The target was an Imm26 family immunity protein from Amycolatopsis sp. CA-230715, or possibly one domain of it.

Target sequence: MPGLVVLVPREIGVYNVARLSNDVSVEFYDLTVTEIRPVSEVEIREAIMLFKISVNKRALKSGSWPVVGKLPLTDEEKTVKDILFTQDSLSGKISKYIYDPVTKQSLESPATAEEVADLEAVAVWDPTHVEERLRDHYAGRRNKWVEHFRPK

The starting binder was a 71-residue minibinder: SPEAEFKAILAKIKRAAAKTTNPLLKMLLKVMVKQFASDFKAATTEEEKEEVLEFFPLSMGGGDFGDLDDD

Backbone model:
Amino acid sequence: MPGLVVLVPREIGVYNVARLSNDVSVEFYDLTVTEIRPVSEVEIREAIMLFKISVNKRALKSGSWPVVGKLPLTDEEKTVKDILFTQDSLSGKISKYIYDPVTKQSLESPATAEEVADLEAVAVWDPTHVEERLRDHYAGRRNKWVEHFRPK
Amino acid sequence: SPEAEFKAILAKIKRAAAKTTNPLLKMLLKVMVKQFASDFKAATTEEEKEEVLEFFPLSMGGGDFGDLDDD
């Protein structure tokens, strides 16, 4: 459900705030809490977004990522496109995919490594890999899945 | 065998892509089917094939692809 605010375990008793977006995309914020509590709109709006990725919903269904509130998407947020990339292992060809949540259509175009360097790869992340990515981020470590997907 | 595991995973992704009504998830899974097949075909050694299976971007741990249910 778009707009749900969830807590993502990073360490024992330490959580990052995330918010469900359009479709299966989830926004993960540089916003840490040390208890399960509601999170205000101001806290979310002022937070820097670390990354936005599609996530397998098993952590939401299991309660491993507890829901602590809802901040509905604004009309503007409902139109935000997802821009992702792939790189073919045989040819090395890079494609950019632009998904429009209004039209429900995607557009594929060729791209260079430089053009997609700051984009997420086409993937559906496992929740435990997202938790590890957050831990790596705050420890200053490179995350193995982010590095694996980096354009070559 | 890596071939058997590849075929099993590919079948699961294809089923998930067919079942989901979530438009973004459907697009992601369709692209991932193509990418996964290309990656496995490009792998020529046992080690390379095992790496393709290991780093597949969709979890194969405790959940099946049915956990990718619509919003």

The target's site centred on a largely hydrophobic loop, Ala121 to Asp126. Around it lay Asp23 and Val24, a region running from Thr86 to Leu90, Tyr97 and Tyr99, the basic Lys57, Arg58 and Lys61, and the aromatic Trp145 and Phe149. All structures and binding effects here were model predictions, and experiments might show something different.

Every mutation was made in the binder, starting from the best design so far, called the working design.

## Design 1: S38I/F55H

Binder Ser38 hydrogen-bonded to target Asp88, while Phe55 lay against target Lys144 and His148. The variant was predicted to bind less tightly than the starting design and was dropped. Ile38 only grazed Asp88, and His55 kept just the His148 contact. Losing a hydroxyl beside a carboxylate may have hurt, although either mutation could have been responsible.

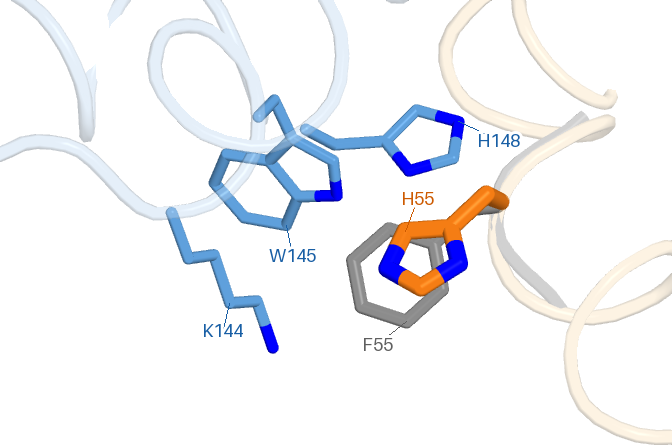
F55H near target Lys144, Trp145 and His148, with the old side chain gray, the new one orange and target residues blue. Dashes in these pictures mark polar contacts in a single prediction; some don't hold up in repeat predictions, and the text doesn't count them.

## Design 2: D67L/L68Q

The backbone of binder Asp67 bonded to target Lys61, and Leu68 touched target Asn56 and Val124. Predicted binding was on par with the working design, which stayed. Gln68 found no steady partner, but Leu67 settled against target Val24, Val55, Asn56 and Lys57. One leucine may have stood in for the other.

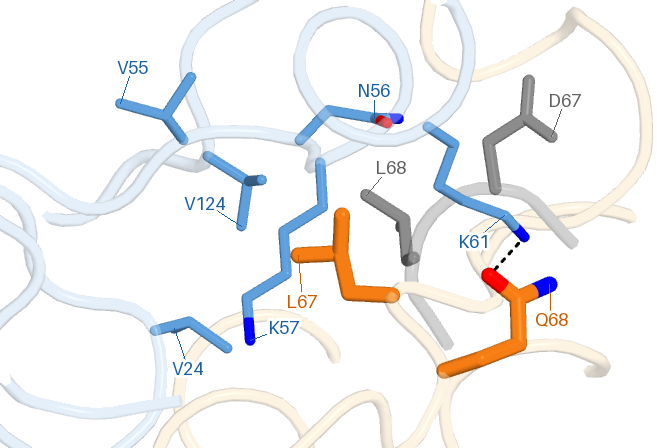
D67L/L68Q near target Val24, Asn56, Lys61 and Val124, with the old binder overlaid on the new pose.

## Design 3: L58F/G61S/L68D

Binder Leu58 and Leu68 both touched target Val124, while Gly61 had no steady contact. The computed verdict was an equivalent binder, so nothing was carried forward. Phe58 still met Val124, but Ser61 and Asp68 made no lasting contacts. Binder Pro57 gained a backbone bond to target Asp126, perhaps offsetting the lost bond between binder Asp67 and target Lys61.

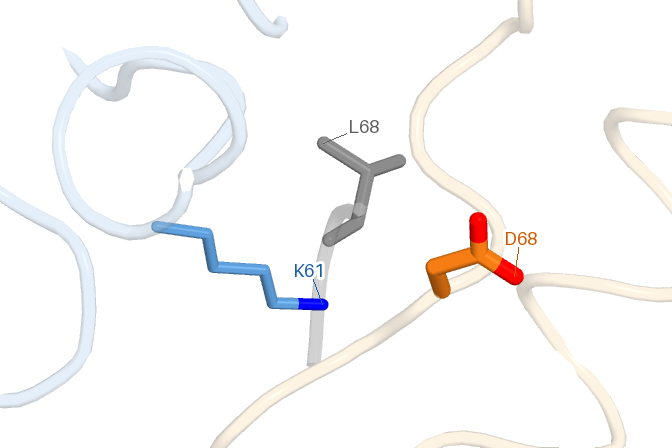
L68D near target Lys61, with the old binder overlaid on the new pose.

## Design 4: N22S/D71N

Binder Asn22 rested against target Asp23, and Asp71 formed a salt bridge with target Lys57. The modelled interaction was strengthened, and this became the working design. Ser22 and the backbone of binder Leu24 now hydrogen-bonded to Asp23, while Asn71 gave up the salt bridge and lay against target Lys61. The short serine plausibly let the carboxylate approach the start of helix 2, though neither mutation was tested alone.

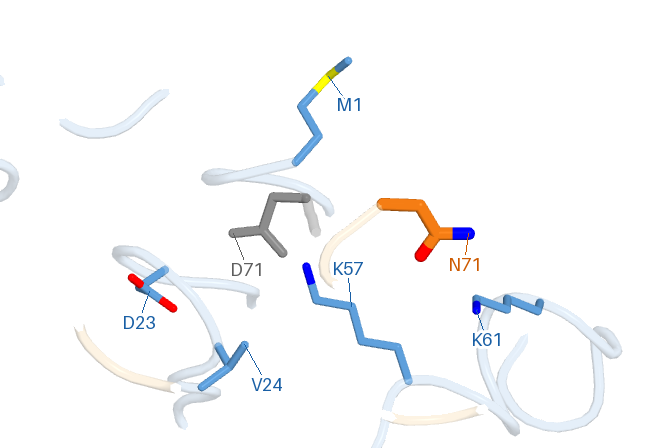
D71N with target Asp23, Val24, Lys57 and Lys61.

## Design 5: P23K/A42M/G61R

Binder Pro23 touched target Tyr99 and Lys104, Ala42 touched target Ser89 and Leu90, and Gly61 brushed target Arg58 and Asp126. The variant was expected to bind less tightly and was discarded. Lys23 and Met42 kept the same partners, while Arg61 held none. Contacts explained little, but adding positive charge near the target's Lys104 and Arg58 may have been unfavorable.

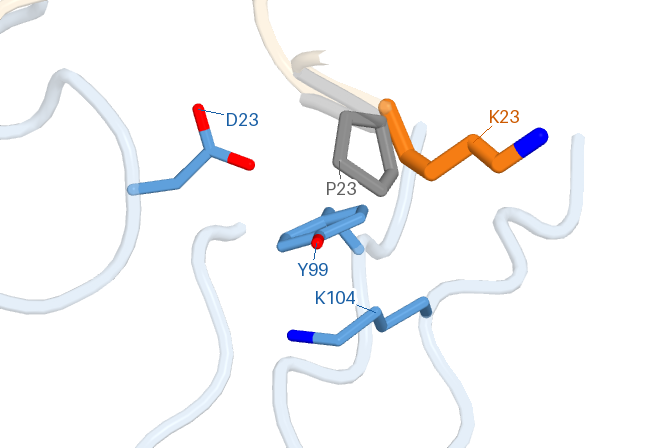
P23K near target Asp23, Tyr99 and Lys104.

## Design 6: L25V/L28E/E51K

Binder Leu25 touched target Val24 and bonded through its backbone to target Asp23. Leu28 sat on target Val122 and Val124, and Glu51 grazed target His148. Predicted binding was far looser, and the variant was dropped. Val25 kept only Val24, Lys51 had no steady partner, and binder Leu24 lost its Asp23 bond. Glu28 hydrogen-bonded to target Ser54 but remained against the valines. Burying its charge probably cost more than that bond returned, though the other mutations may have contributed.

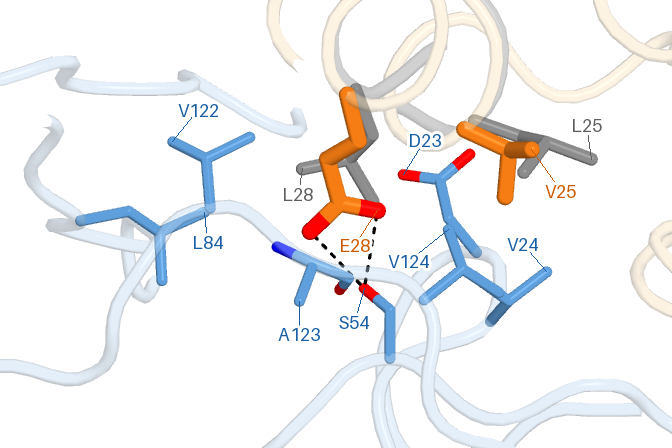
L28E/L25V near target Asp23, Val24, Ser54, Val122 and Val124.

## Design 7: L28S/M32L

Binder Leu28 covered target Val122 and Val124, and Met32 touched target Ala123. The prediction was an equivalent binder, leaving the working design unchanged. Ser28 scarcely reached Val122, but Leu32 covered both Val122 and Ala123, possibly compensating. Position 28 thus seemed to tolerate a small neutral residue, at least with leucine nearby.

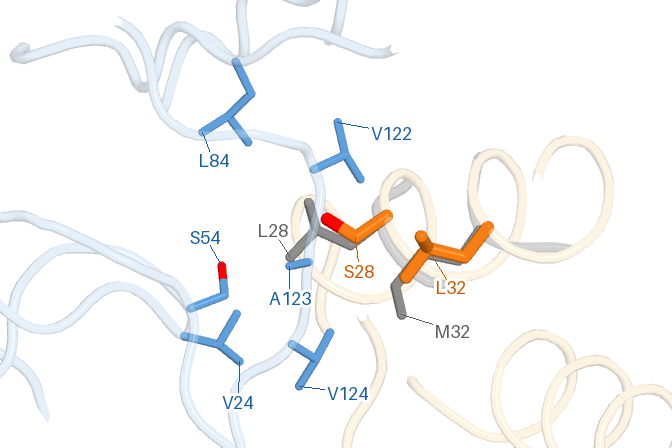
L28S/M32L near target Val122, Ala123 and Val124.

## Design 8: L58M/S59Y

Binder Leu58 and Ser59 made only glancing contacts, both near target Val124 and Asp126. The modelled interaction was preserved, and the mutations were not kept. Met58 reached target Trp125, Trp145 and Phe149, while Tyr59 skimmed the target's central loop. Flexible methionine generally suits aromatic surfaces, but the extra contact brought no evident net benefit.

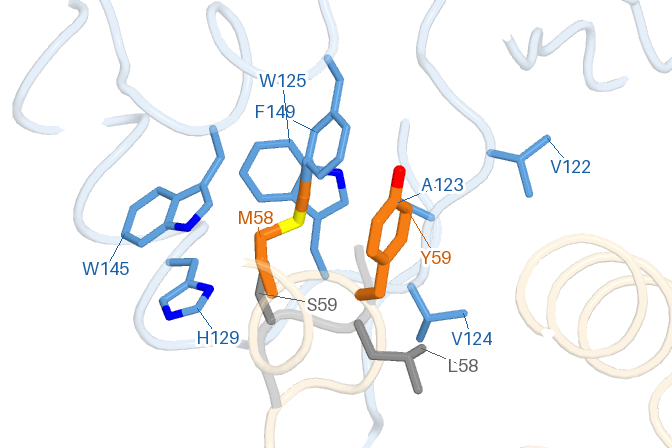
L58M/S59Y near target Trp125, Trp145 and Phe149, with the old binder overlaid on the new pose.

## Design 9: D39A/S59R/M60V

Binder Asp39 hydrogen-bonded to target Ser89. Ser59 grazed target Val124, Asp126 and His129, and Met60 grazed Asp126. The variant was predicted to bind more tightly and became the working design.

Ala39 lost the hydrogen bond, and Val60 only brushed Val124. Arg59, however, lay against target Phe149, bonded to the backbone of target Val122 and paired its own backbone with Val124. Binder Gly61 added backbone bonds to target Asn56 and Val124. Arginine can both donate hydrogen bonds and lie along an aromatic ring, so this network was a plausible source of the gain, although the three mutations shared the credit.

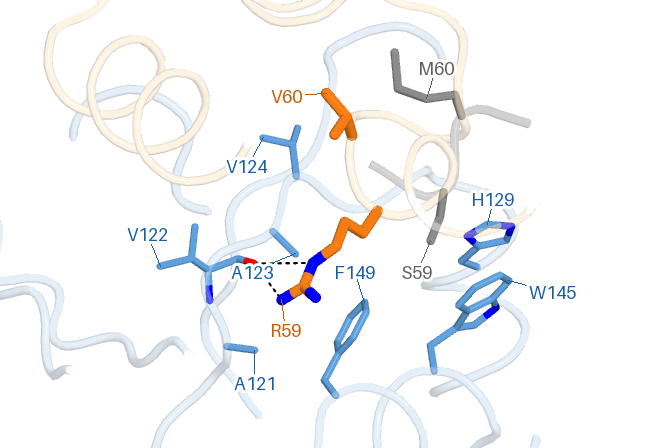
S59R/M60V near target Val122, Val124 and Phe149.

## Design 10: L25V/Q35Y

Binder Leu25 touched target Val24, and Gln35 touched target Thr86. Binding was likely looser according to the prediction, so the working design stayed. Val25 retained Val24, and Tyr35 spread across target Thr86, Gln87 and Asp88 and hydrogen-bonded to target Tyr97. Meanwhile, binder Met27 lost Tyr97 and Gly61 lost target Asn56. The ring may have crowded the interface, or valine, a poorer helix former than leucine, may have been at fault.

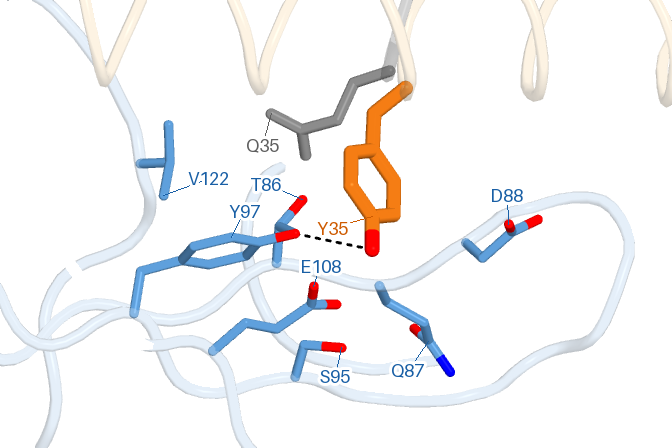
Q35Y near target Thr86, Gln87, Asp88 and Tyr97.

## Design 11: P23G/A37K

Binder Pro23 lay against target Tyr99 and Lys104, while Ala37 had no steady contact. The computed verdict was an equivalent binder, and neither mutation was adopted. Lys37 stayed out of the interface. Gly23 bonded through its backbone to target Asp23, and binder Leu24 gained a bond to Tyr99. Unlike proline, glycine has an amide hydrogen to donate, which may have balanced the lost packing.

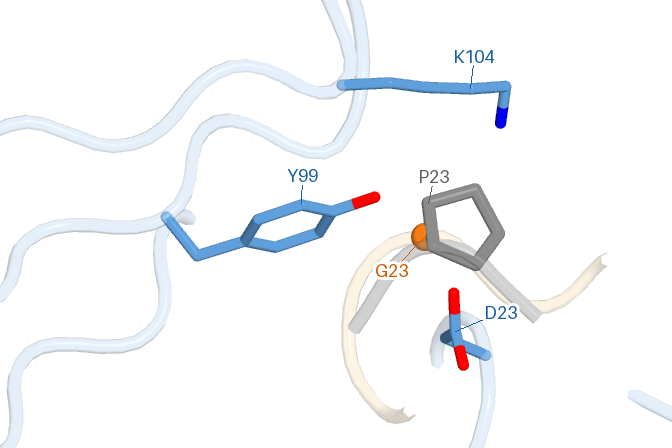
P23G near target Asp23, Tyr99 and Lys104.

## Design 12: P23G/M32Q

Binder Pro23 again started against target Tyr99 and Lys104, and Met32 covered target Val122 and Ala123. The modelled interaction was weakened, and the variant was dropped. Gly23 only grazed target Asp23 and Tyr99. Gln32 bonded to the Val122 backbone but lost Ala123. Since P23G had been tolerated in design 11, the likelier problem was a polar amide on a hydrophobic patch.

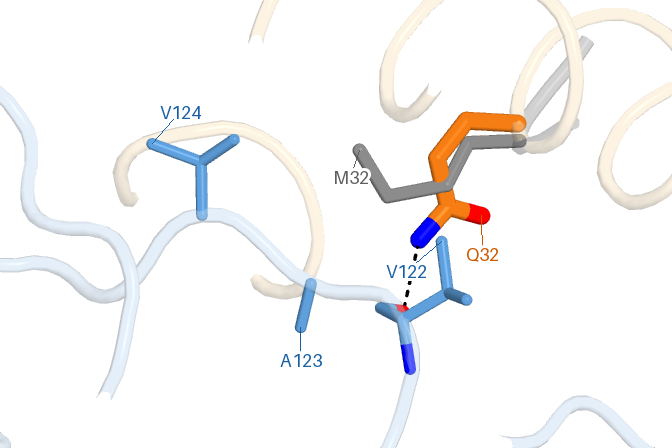
M32Q near target Val122, Ala123 and Val124.

## Design 13: L58I/L68M

Binder Leu58 rested on target Trp145, and Leu68 lightly brushed target Val24, Val55, Asn56, Lys57 and Val124. The variant was expected to bind less tightly and was set aside. The pose shifted, with Ile58 on Val124 and Met68 on target Leu60. Binder Arg59 lost its backbone pairing with Val124 and its contact with target Phe149, which may explain the decline.

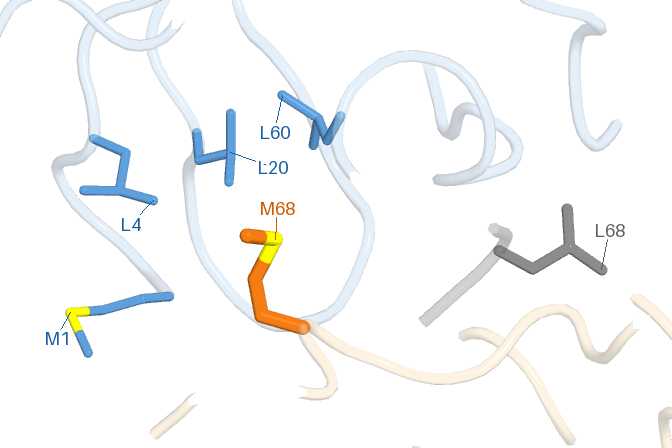
L68M near target Leu4, Leu20 and Leu60, with the old binder overlaid on the new pose.

## Design 14: F6G/P23G/S38K

Binder Phe6 had no steady target contact, Pro23 touched target Tyr99 and Lys104, and Ser38 hydrogen-bonded to target Asp88. Predicted binding was far looser, and the variant was discarded. Gly6 remained outside the interface, Gly23 bonded to target Asp23, and Lys38 formed a salt bridge with Asp88. However, binder Lys41 lost target Leu90 and Ala42 lost target Ser89. The long lysine may have displaced this edge, or glycine in helix 1 may have destabilized the binder's fold.

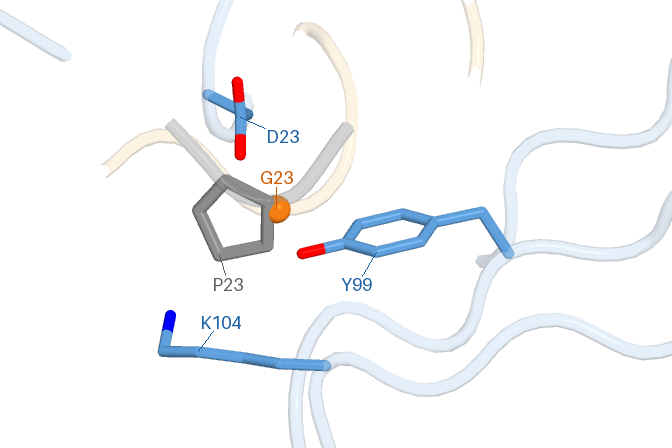
P23G with target Asp23, Tyr99 and Lys104.

## Design 15: L28I/D70E/N71T

Binder Leu28 sat on target Val122 and Val124, Asp70 touched target Lys61, and Asn71 by now had no steady partner. The prediction was an equivalent binder, so the working design remained. Ile28 met target Leu84, Val122 and Ala123, Glu70 grazed target Lys57, and Thr71 stayed free. Isoleucine apparently supplied comparable hydrophobic cover.

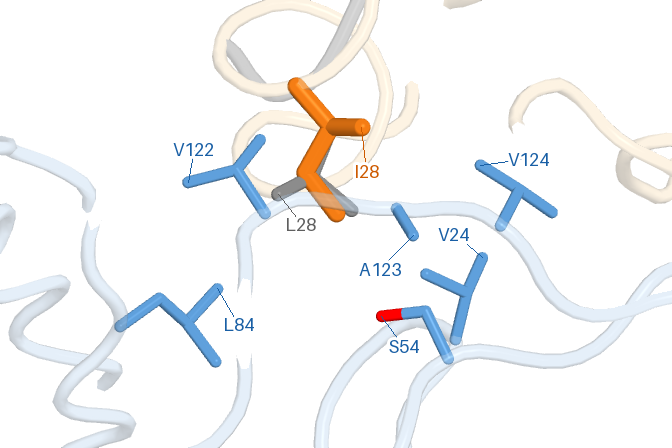
L28I near target Leu84, Val122, Ala123 and Val124.

## Design 16: S22P/Q35A/D67R

Binder Ser22 hydrogen-bonded to target Asp23, and Gln35 touched target Thr86. Asp67 paired its backbone with target Lys57, lay against target Arg58 and formed a salt bridge with target Lys61. The modelled interaction was weakened, and the variant was dropped. Pro22 only brushed Asp23, while Ala35 and Arg67 had no steady contacts. Proline lacks serine's hydroxyl, and arginine was probably repelled by the basic patch, but these effects could not be separated.

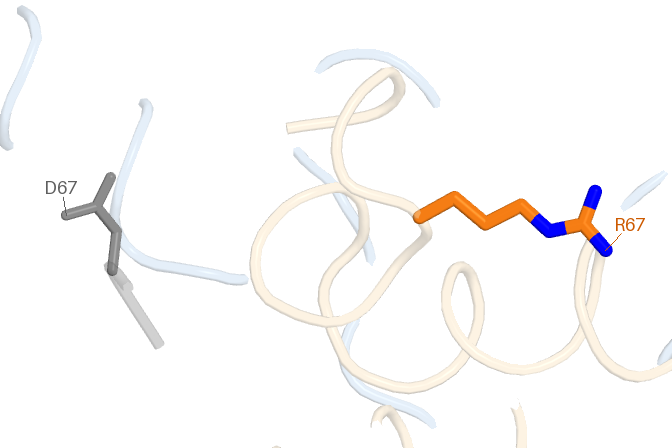
D67R, with the old binder overlaid on the new pose and no target residue close enough to draw.

## Design 17: K30R/A39D/N71D

Binder Lys30 and Asn71 had no steady contacts, and Ala39 grazed target Ser89. The variant was predicted to bind less tightly and was not kept. Arg30 and Asp71 found no partners, while Asp39 regained its Ser89 hydrogen bond. Binder Gly61 and Asp67 lost backbone bonds to target Asn56 and Lys57, respectively. Both aspartates restored starting residues, hinting that at least one was better replaced, though K30R clouded the comparison.

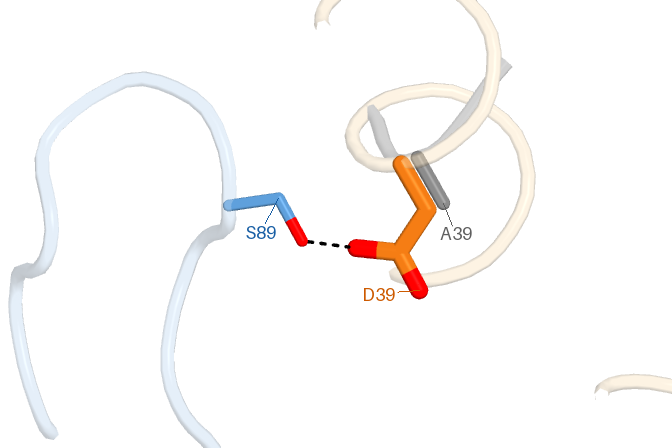
A39D near target Ser89.

## What the target wanted

Design 9 was the best overall. It carried N22S/D39A/S59R/M60V/D71N and was predicted, with a confidently modelled interface, to bind far better than the start.

Final sequence: SPEAEFKAILAKIKRAAAKTTSPLLKMLLKVMVKQFASAFKAATTEEEKEEVLEFFPLRVGGGDFGDLDDN

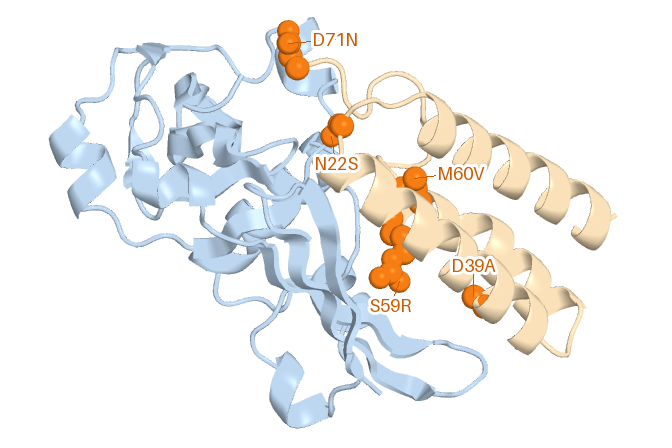
The final complex, with the target pale blue, the binder pale orange and side chains differing from the start as orange spheres.

Because mutations came in groups, the preferences at single positions remained inferences. The predictions favored a hydrophobic face on binder helix 2, with Leu24 and Leu25 against target Val24, Met27 and Val31 against target Tyr97, and Leu28 and Met32 over the target's central loop. Isoleucine at 28, or serine there with leucine at 32, was tolerated.

Around that face, the predictions favored well-placed polar groups: binder Ser22 for target Asp23, Ser38 for target Asp88, and Arg59 with Gly61 for the target's loop backbone, the arginine also meeting Phe149. Binder Asp64 and Asp67 complemented target Arg58 and Lys61, whereas neutral residues sufficed at binder positions 39 and 71.

The predictions argued for avoiding a charge at binder position 28, a polar amide at 32, valine at 25, bulky replacements at 38, glycine at 6, and arginine at 61 or 67. New hydrogen bonds and salt bridges often appeared in designs predicted to bind more weakly, so each had to be weighed against the contacts lost with it.